# Reviewing a nanobody against a RelE/StbE family toxin

Target, a bacterial type II toxin-antitoxin system mRNA interferase toxin of the RelE/StbE family: MKLFRTESFKRDFQSLPKDLQPRAEKAILLLAENPRHPSLRAKKIKGTKDSWEASVTMSHRIVYTLVDDTLILRRIGTHNILKRVPR

Starting nanobody (VHH): QVQLQESGGGLVQAGGSLRLSCAASGSILEIFAMGWYRQAPGKQRELVAHSLPSGSTIYADSVKGRFTISRDNAKNTVYLQMNSLKPEDTAVYYCNALILLSNGFWTNYWGQGTQVTVSS

Folding the sequences together gives this model.
């Protein structure tokens, strides 16, 4: 599984509180190994073609899209920041 | 292109120690994470220990307090110090790295594996 970080994702990550960055890094590692890993609690986002969310914490999520063998990391943040997902 | 080379496996008596090494080489722009998984015969591959960019480490509960991961970024190398080894630690240990390539992709790389056998 390959991962690609968008510019939006890079900016979102840099804006995370420092204490959340290790949790986000773990989620990225698990996504690369197996997007179906139970701790990610991956859910398809309703009303989108291939957008998914994976858990970082109770309040923070990674939004990604699957294209072929690549997970495109779109956004990371709370519910408000995740409203702008690709369709 | 990118290769991971493990070393340090072998046969050891219970209670003993081994130190695994894994060096990454090739066209590497950045290493996100390096660490170790293991797989015993007939079992699923499991995370043992991993090092993250923030300096955080992840350990499986079964190895906490006994295993220590460390990373030498100048050498693109990760080490696993395994102390107080138990027969249950017997497995093939795989080096794993998530590496940024010049094409902008994070790619997951695996070593060939090194056998660790702990006799009672």
């Amino acid at each position: 599984m390959k991962l690609f970080r968008t510019e939006s994702f890079k900016r979102d990550f840099q804006s995370l509180p420092k204490d959340l960055q290790p949790r986000a890094e773990k989620a990225i590692l698990l996504l690369a190994e197996n997007p179906r890993h139970p701790s990610l609690r991956a859910k398809k986002i309703k009303g989108t073609k291939d957008s998914w969310e994976a858990s970082v914490t109770m309040s923070h999520r990674i939004v990604y899209t699957l294209v072929d063998d690549t997970l495109i990391l779109r956004r990371i943040g709370t519910h408000n920041i995740l409203k702008r997902v690709p369709r | 292109q990118v290769q991971l080379q493990e070393s340090g496996g072998g046969l050891v008596q219970a209670g003993g120690s081994l130190r695994l090494s894994c060096a990454a080489s090739g066209s590497i722009l950045e290493i996100f994470a390096m660490g170790w998984y293991r797989q015993a015969p007939g079992k699923q591959r499991e995370l043992v220990a991993h090092s993250l960019p923030s300096g955080s480490t992840i350990y499986a509960d079964s190895v906490k307090g006994r295993f220590t991961i460390s990373r030498d970024n100048a050498k693109n190398t990760v080490y696993l110090q395994m102390n107080s080894l138990k027969p249950e630690d017997t497995a093939v240990y795989y080096c794993n790295a998530l590496i940024l390539l010049s094409n902008g992709f994070w790619t997951n790389y695996w070593g060939q594996g090194t056998q660790v056998t702990v006799s009672s």

The site combines a target helix, running through Pro22, Glu25, Lys26, Ile28, Leu29, Ala32 and Glu33, with a strand carrying Lys2 to Arg5 and nearby Thr70. The binder's CDR1 and CDR2 meet the helix, its framework Tyr37 and Arg45 reach target Glu33, and its CDR3 lies along the strand.

All structures and binding outcomes here are computed, and none has been measured. Numbering is sequential along each chain, with no antibody scheme. Each mutant applies its swaps to the incumbent, the best binder so far.

## P53Y and F105R

With P53Y and F105R, binding would probably be compromised. In CDR2, Tyr53 only grazes the target Glu25 that proline rested against. In CDR3, Arg105 keeps phenylalanine's packing on target Lys2 and Phe4 but loses Thr70, and its positive charge may repel Lys2.

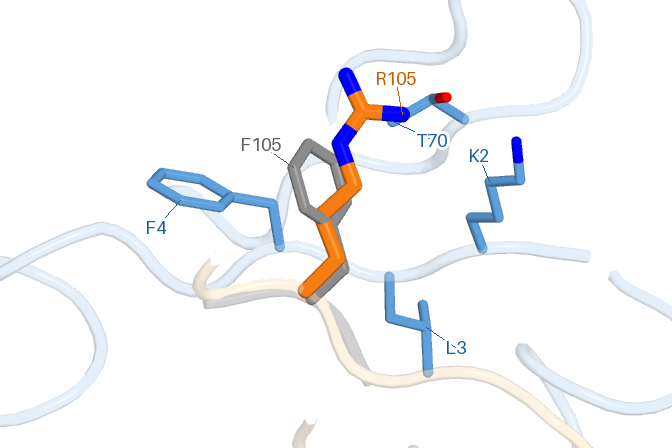
F105R beside target Lys2, Phe4 and Thr70, with the old side chain gray, the new one orange and target residues blue. Throughout, dashed lines are the polar contacts of just the one model drawn; some don't hold up in repeat predictions, and the text doesn't count them.

## I58Y and W106E

When it comes to I58Y and W106E, predicted binding stays about where it was. Tyr58 lies against target Lys26, as isoleucine does. Glu106 keeps the backbone hydrogen bond to target Leu3 and trades packing there for a salt bridge to Arg5, while binder Phe32 loses target Glu25. Gains and losses may cancel, and the incumbent stays.

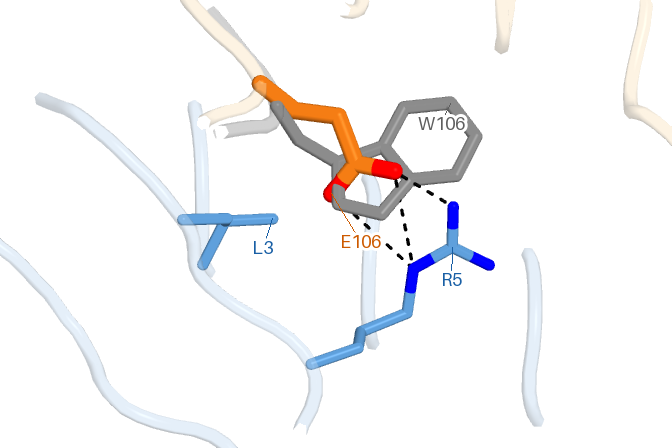
W106E with target Leu3 and Arg5.

## S56N and I58E

Under S56N and I58E, predicted affinity goes down. Asn56 still meets target Pro22, and Glu58 adds a salt bridge to target Lys26. However, binder Tyr37 loses its packing on target Glu33, and Arg45 its salt bridge there. Those framework losses may outweigh the new charge pair.

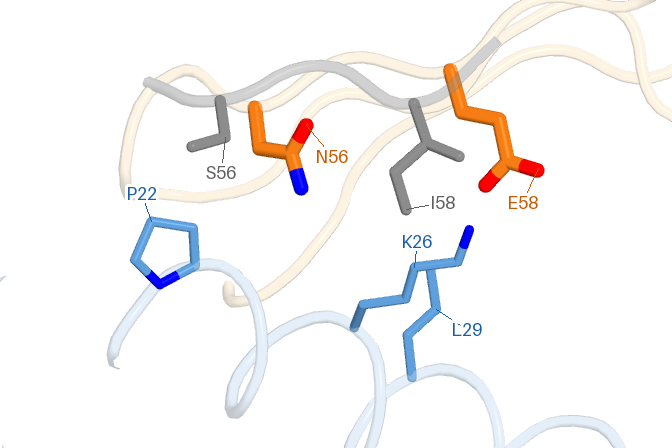
I58E and S56N near target Pro22, Lys26 and Leu29.

## L98V and N103D

Once L98V and N103D are made, binding is expected to increase, and this mutant becomes the incumbent. Both swaps lie in CDR3. Leu98 packs against target Ala32, whereas the shorter valine only brushes Leu29 and Ala32. Asp103 comes faintly within reach of target Lys2, where asparagine has no lasting contact. Charge attraction could help, but such light contacts do not explain the gain.

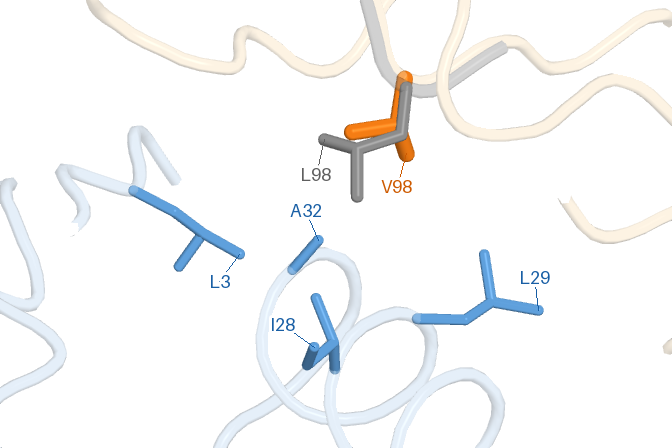
L98V among target Leu3, Ile28, Leu29 and Ala32.

## G104N, W106F and N108L

With G104N, W106F and N108L, binding would probably be little changed, so the incumbent stays. Unlike glycine, Asn104 packs on target Phe4 and hydrogen-bonds to Arg5 and Glu7. Leu108 trades a hydrogen bond to target Ala32 for a backbone bond to Met1 and packing on Glu33.

Binder Asp103 pairs with target Arg5 but nears the like-charged Glu7. Phe106 loses tryptophan's contact with target Ile28, and binder Phe105 leaves target Thr70. The extra hydrogen bonds bring no clear net benefit.

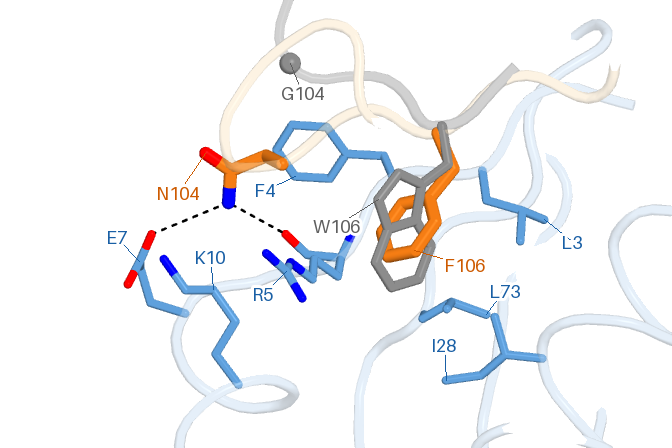
W106F and G104N near target Leu3, Phe4, Arg5, Glu7 and Ile28.

## L52K and W106Q

For L52K and W106Q, predicted binding gets much worse, and the mutant cannot be placed reliably on the target. The swaps remove leucine's packing on target Glu25 and tryptophan's on Leu3, Arg5 and Ile28. Since position 106 tolerates polar glutamate, lysine at 52 is the likelier cause, though neither swap is isolated.

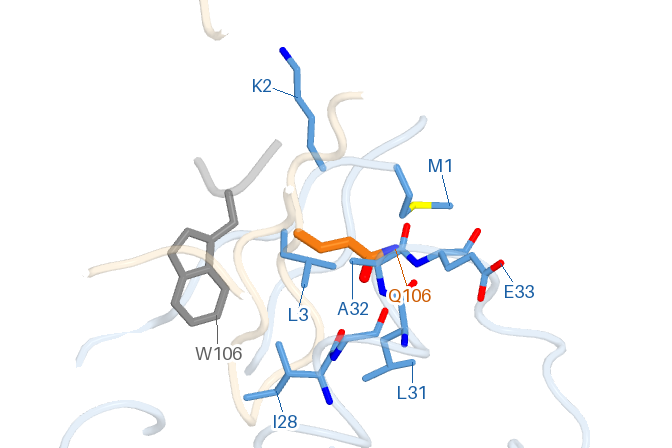
W106Q laid onto the incumbent's pose, with target Leu3, Ile28 and Ala32.

## S56G, I58V and L100I

Under S56G, I58V and L100I, predicted affinity falls sharply. Gly56 loses serine's faint touch on target Pro22 and Glu25, Val58 retains target Lys26, and position 100 makes no lasting contact either way. These small changes do not account for the drop, although glycine might loosen CDR2.

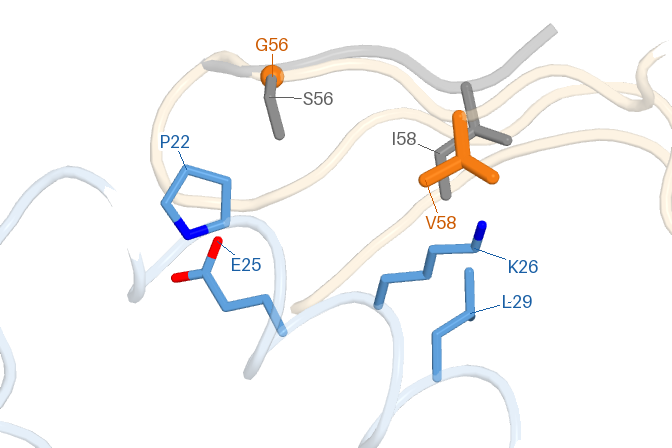
I58V and S56G facing target Pro22, Glu25 and Lys26.

## L100R and F105Y

Once L100R and F105Y are introduced, binding is expected to decrease. Tyr105 preserves the packing on target Lys2, Phe4 and Thr70. Arg100 puts a positive charge near target Arg5, where leucine makes no regular contact. Repulsion is plausible, but tyrosine's hydroxyl may also carry a cost.

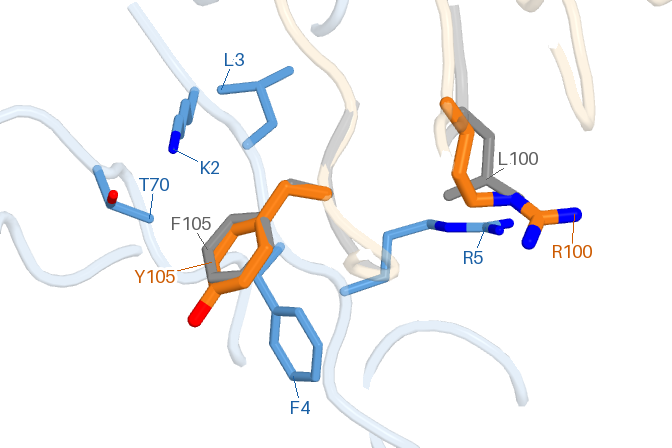
F105Y and L100R with target Lys2, Phe4, Arg5 and Thr70.

## S56G and G104Y

If S56G and G104Y were made, binding would probably be severely compromised. Tyr104 turns a faint contact with target Phe4 into packing and bonds to the Arg5 backbone. Binder Asp103 gains a hydrogen bond to target Arg5 and Trp106 reaches target Leu73, but Phe105 loses target Thr70. Gly56 again makes no lasting contact, and its presence in both large drops suggests that serine matters.

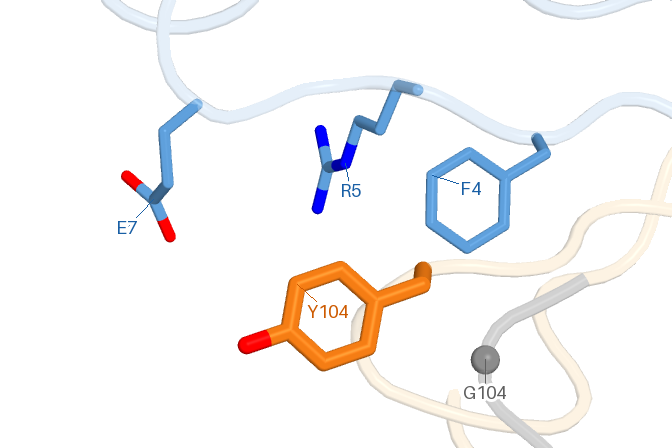
G104Y beside target Phe4, Arg5 and Glu7.

## P53I, F105Y and W106F

With P53I, F105Y and W106F, modelled binding gets worse. Ile53 has less contact with target Glu25 than proline, Tyr105 keeps the same partners, and Phe106 falls short of target Ile28. Thinner packing may contribute, as may F105Y, which also appears in an earlier losing mutant.

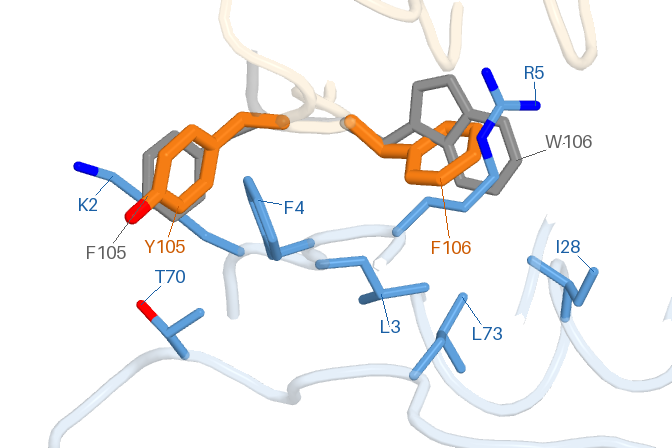
W106F and F105Y with target Lys2, Leu3, Phe4, Arg5, Ile28 and Thr70.

## I58N, W106E and N108L

Under I58N, W106E and N108L, predicted affinity goes up, making this the incumbent. Asn58 only skims target Lys26. Glu106 gives up tryptophan's packing but keeps the backbone bond to target Leu3 and forms a salt bridge with Arg5. Leu108 exchanges the hydrogen bond to target Ala32 for packing on Glu33.

Elsewhere, binder Phe32 gains target Arg5, binder Ala33 meets target Leu29, and binder Asn96 hydrogen-bonds to target Glu33. W106E and N108L each appear earlier in level mutants, so the benefit may depend on the combination or on Asn58.

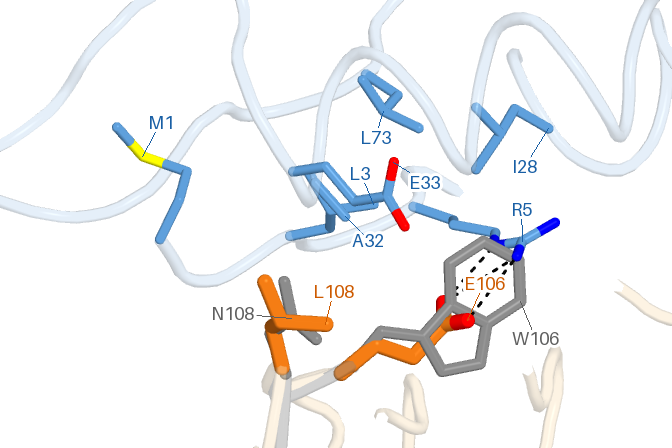
W106E and N108L near target Leu3, Arg5, Ala32 and Glu33.

## V98A and F105W

Once V98A and F105W are in place, binding is expected to decrease steeply, and no dependable binding arrangement emerges. In the incumbent, Val98 rests on target Ala32 and Phe105 on target Lys2, Phe4 and Thr70. Alanine may be too small for its place, or tryptophan too large.

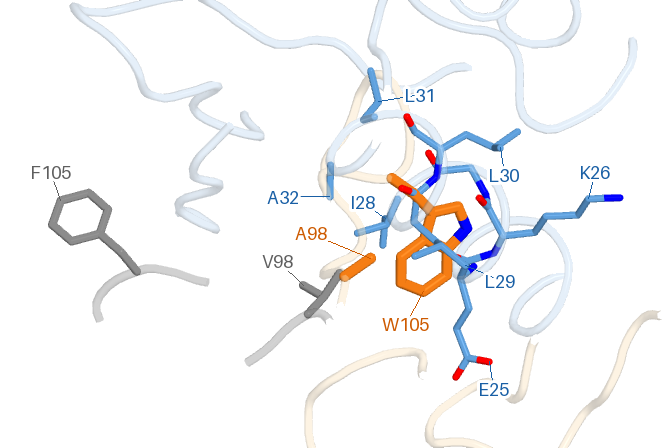
F105W and V98A laid onto the incumbent's pose, with target Ile28, Leu29 and Ala32.

## A33E, L52V and T107V

With A33E, L52V and T107V, binding would probably be badly compromised, and the mutant's position on the target is uncertain. Binder Ala33 packs on target Leu29, an unfavorable neighbor for a charged glutamate. Valine may be too short to span target Glu25, Lys26 and Leu29 as Leu52 does. Thr107 only brushes target Met1 and Lys2, so its replacement is harder to judge.

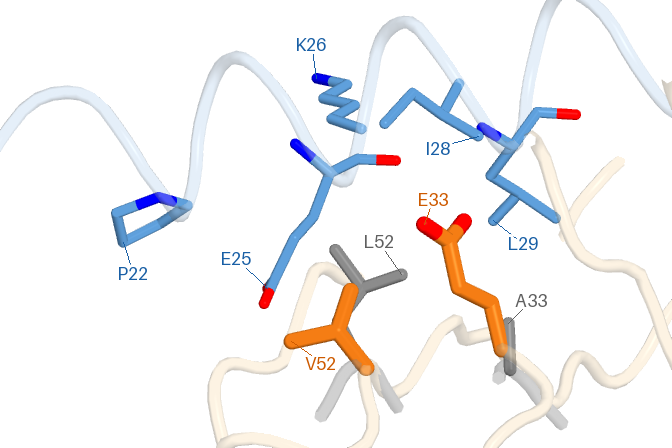
L52V and A33E laid onto the incumbent's pose, with target Glu25, Lys26 and Leu29.

## F32Q and G104W

When it comes to F32Q and G104W, predicted binding gets far worse. Binder Phe32 ties target Arg5 to the helix residues Glu25, Ile28 and Leu29, whereas glutamine merely grazes Arg5. Binder Leu52 also loses target Leu29, and Trp104 hardly meets target Phe4 despite its bulk. Losing the central ring is the likeliest explanation.

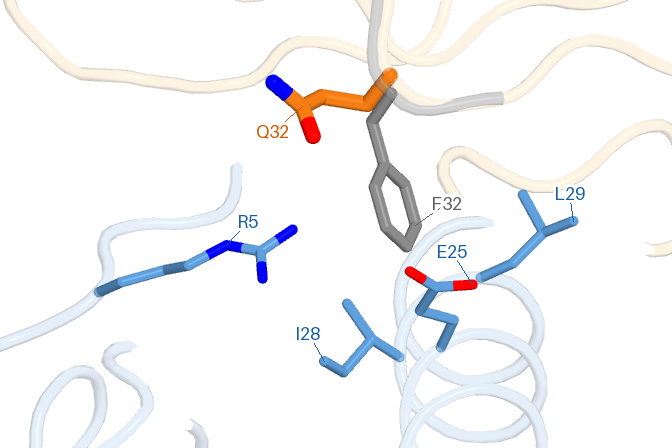
F32Q with target Arg5, Glu25, Ile28 and Leu29.

## L52F and P53I

Under L52F and P53I, predicted affinity rises, and this mutant becomes the incumbent. Phe52 keeps leucine's partners, target Glu25, Lys26 and Leu29, and its broader ring may cover them better. Ile53 has only slight contact with target Glu25.

Binder Ser56 gains a hydrogen bond to target Glu25, and Asn58 settles against target Lys26. Binder Ala33 loses target Leu29, and Ser54 loses its backbone bond to target Glu25. CDR2 appears to reseat, with neither swap separately responsible on this evidence.

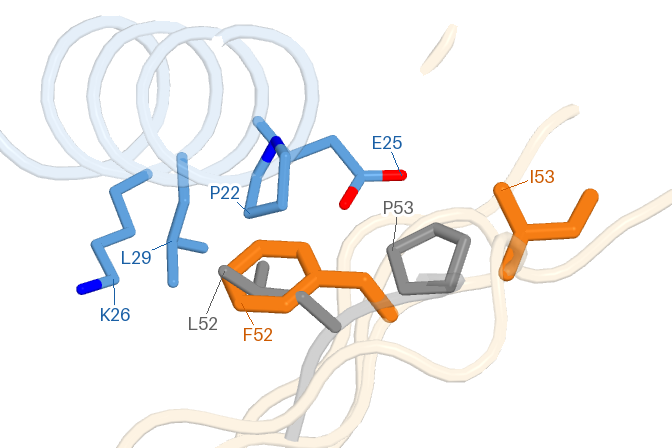
L52F and P53I along target Pro22, Glu25, Lys26 and Leu29.

## S54Y, S56F and F105D

Once S54Y, S56F and F105D are applied, binding is expected to decrease greatly, with no trustworthy model of the complex. Bulky rings replace the serines that hydrogen-bond to target Glu25, and a small acid replaces the ring on target Lys2, Phe4 and Thr70. Either disruption could be responsible.

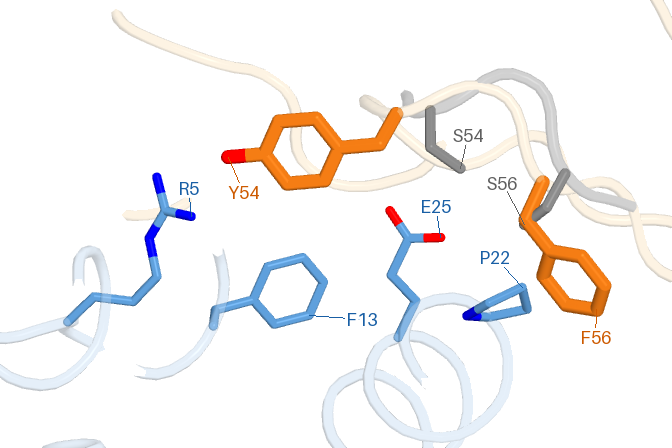
S56F and S54Y laid onto the incumbent's pose, near target Pro22 and Glu25.

## The final design and what the target wants

The best design carries L52F, P53I, I58N, L98V, N103D, W106E and N108L. It is predicted to bind far better than the start, with a confidently modelled interface.

Final sequence: QVQLQESGGGLVQAGGSLRLSCAASGSILEIFAMGWYRQAPGKQRELVAHSFISGSTNYADSVKGRFTISRDNAKNTVYLQMNSLKPEDTAVYYCNAVILLSDGFETLYWGQGTQVTVSS

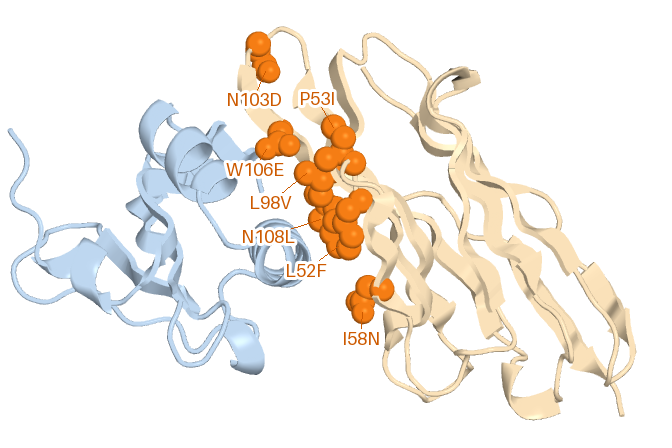
The whole final complex, with the target pale blue, the binder pale orange and side chains that differ from the start as orange spheres.

Along the target helix, the predictions favor large hydrophobic side chains at binder positions 32 and 52, both phenylalanine here, with binder His50 also covering target Leu29. Small hydroxyls at binder Ser54 and Ser56 suit target Glu25. Target Glu33 takes hydrogen bonds from binder Tyr37 and Asn96 and packing from Leu108.

Along the strand, they favor keeping binder Phe105 against target Lys2, Phe4 and Thr70, since every mutant replacing it does worse. Binder position 106 bonds to target Leu3 through its backbone, and glutamate there adds a salt bridge to Arg5.

The predictions discourage positive charges near target Lys2 and Arg5 and, in the binder, glycine at 56, bulky rings at 104, lysine or valine at 52, and glutamine at 32. Because every mutant combines swaps, these preferences remain inferences, and a new contact is best judged alongside those it displaces.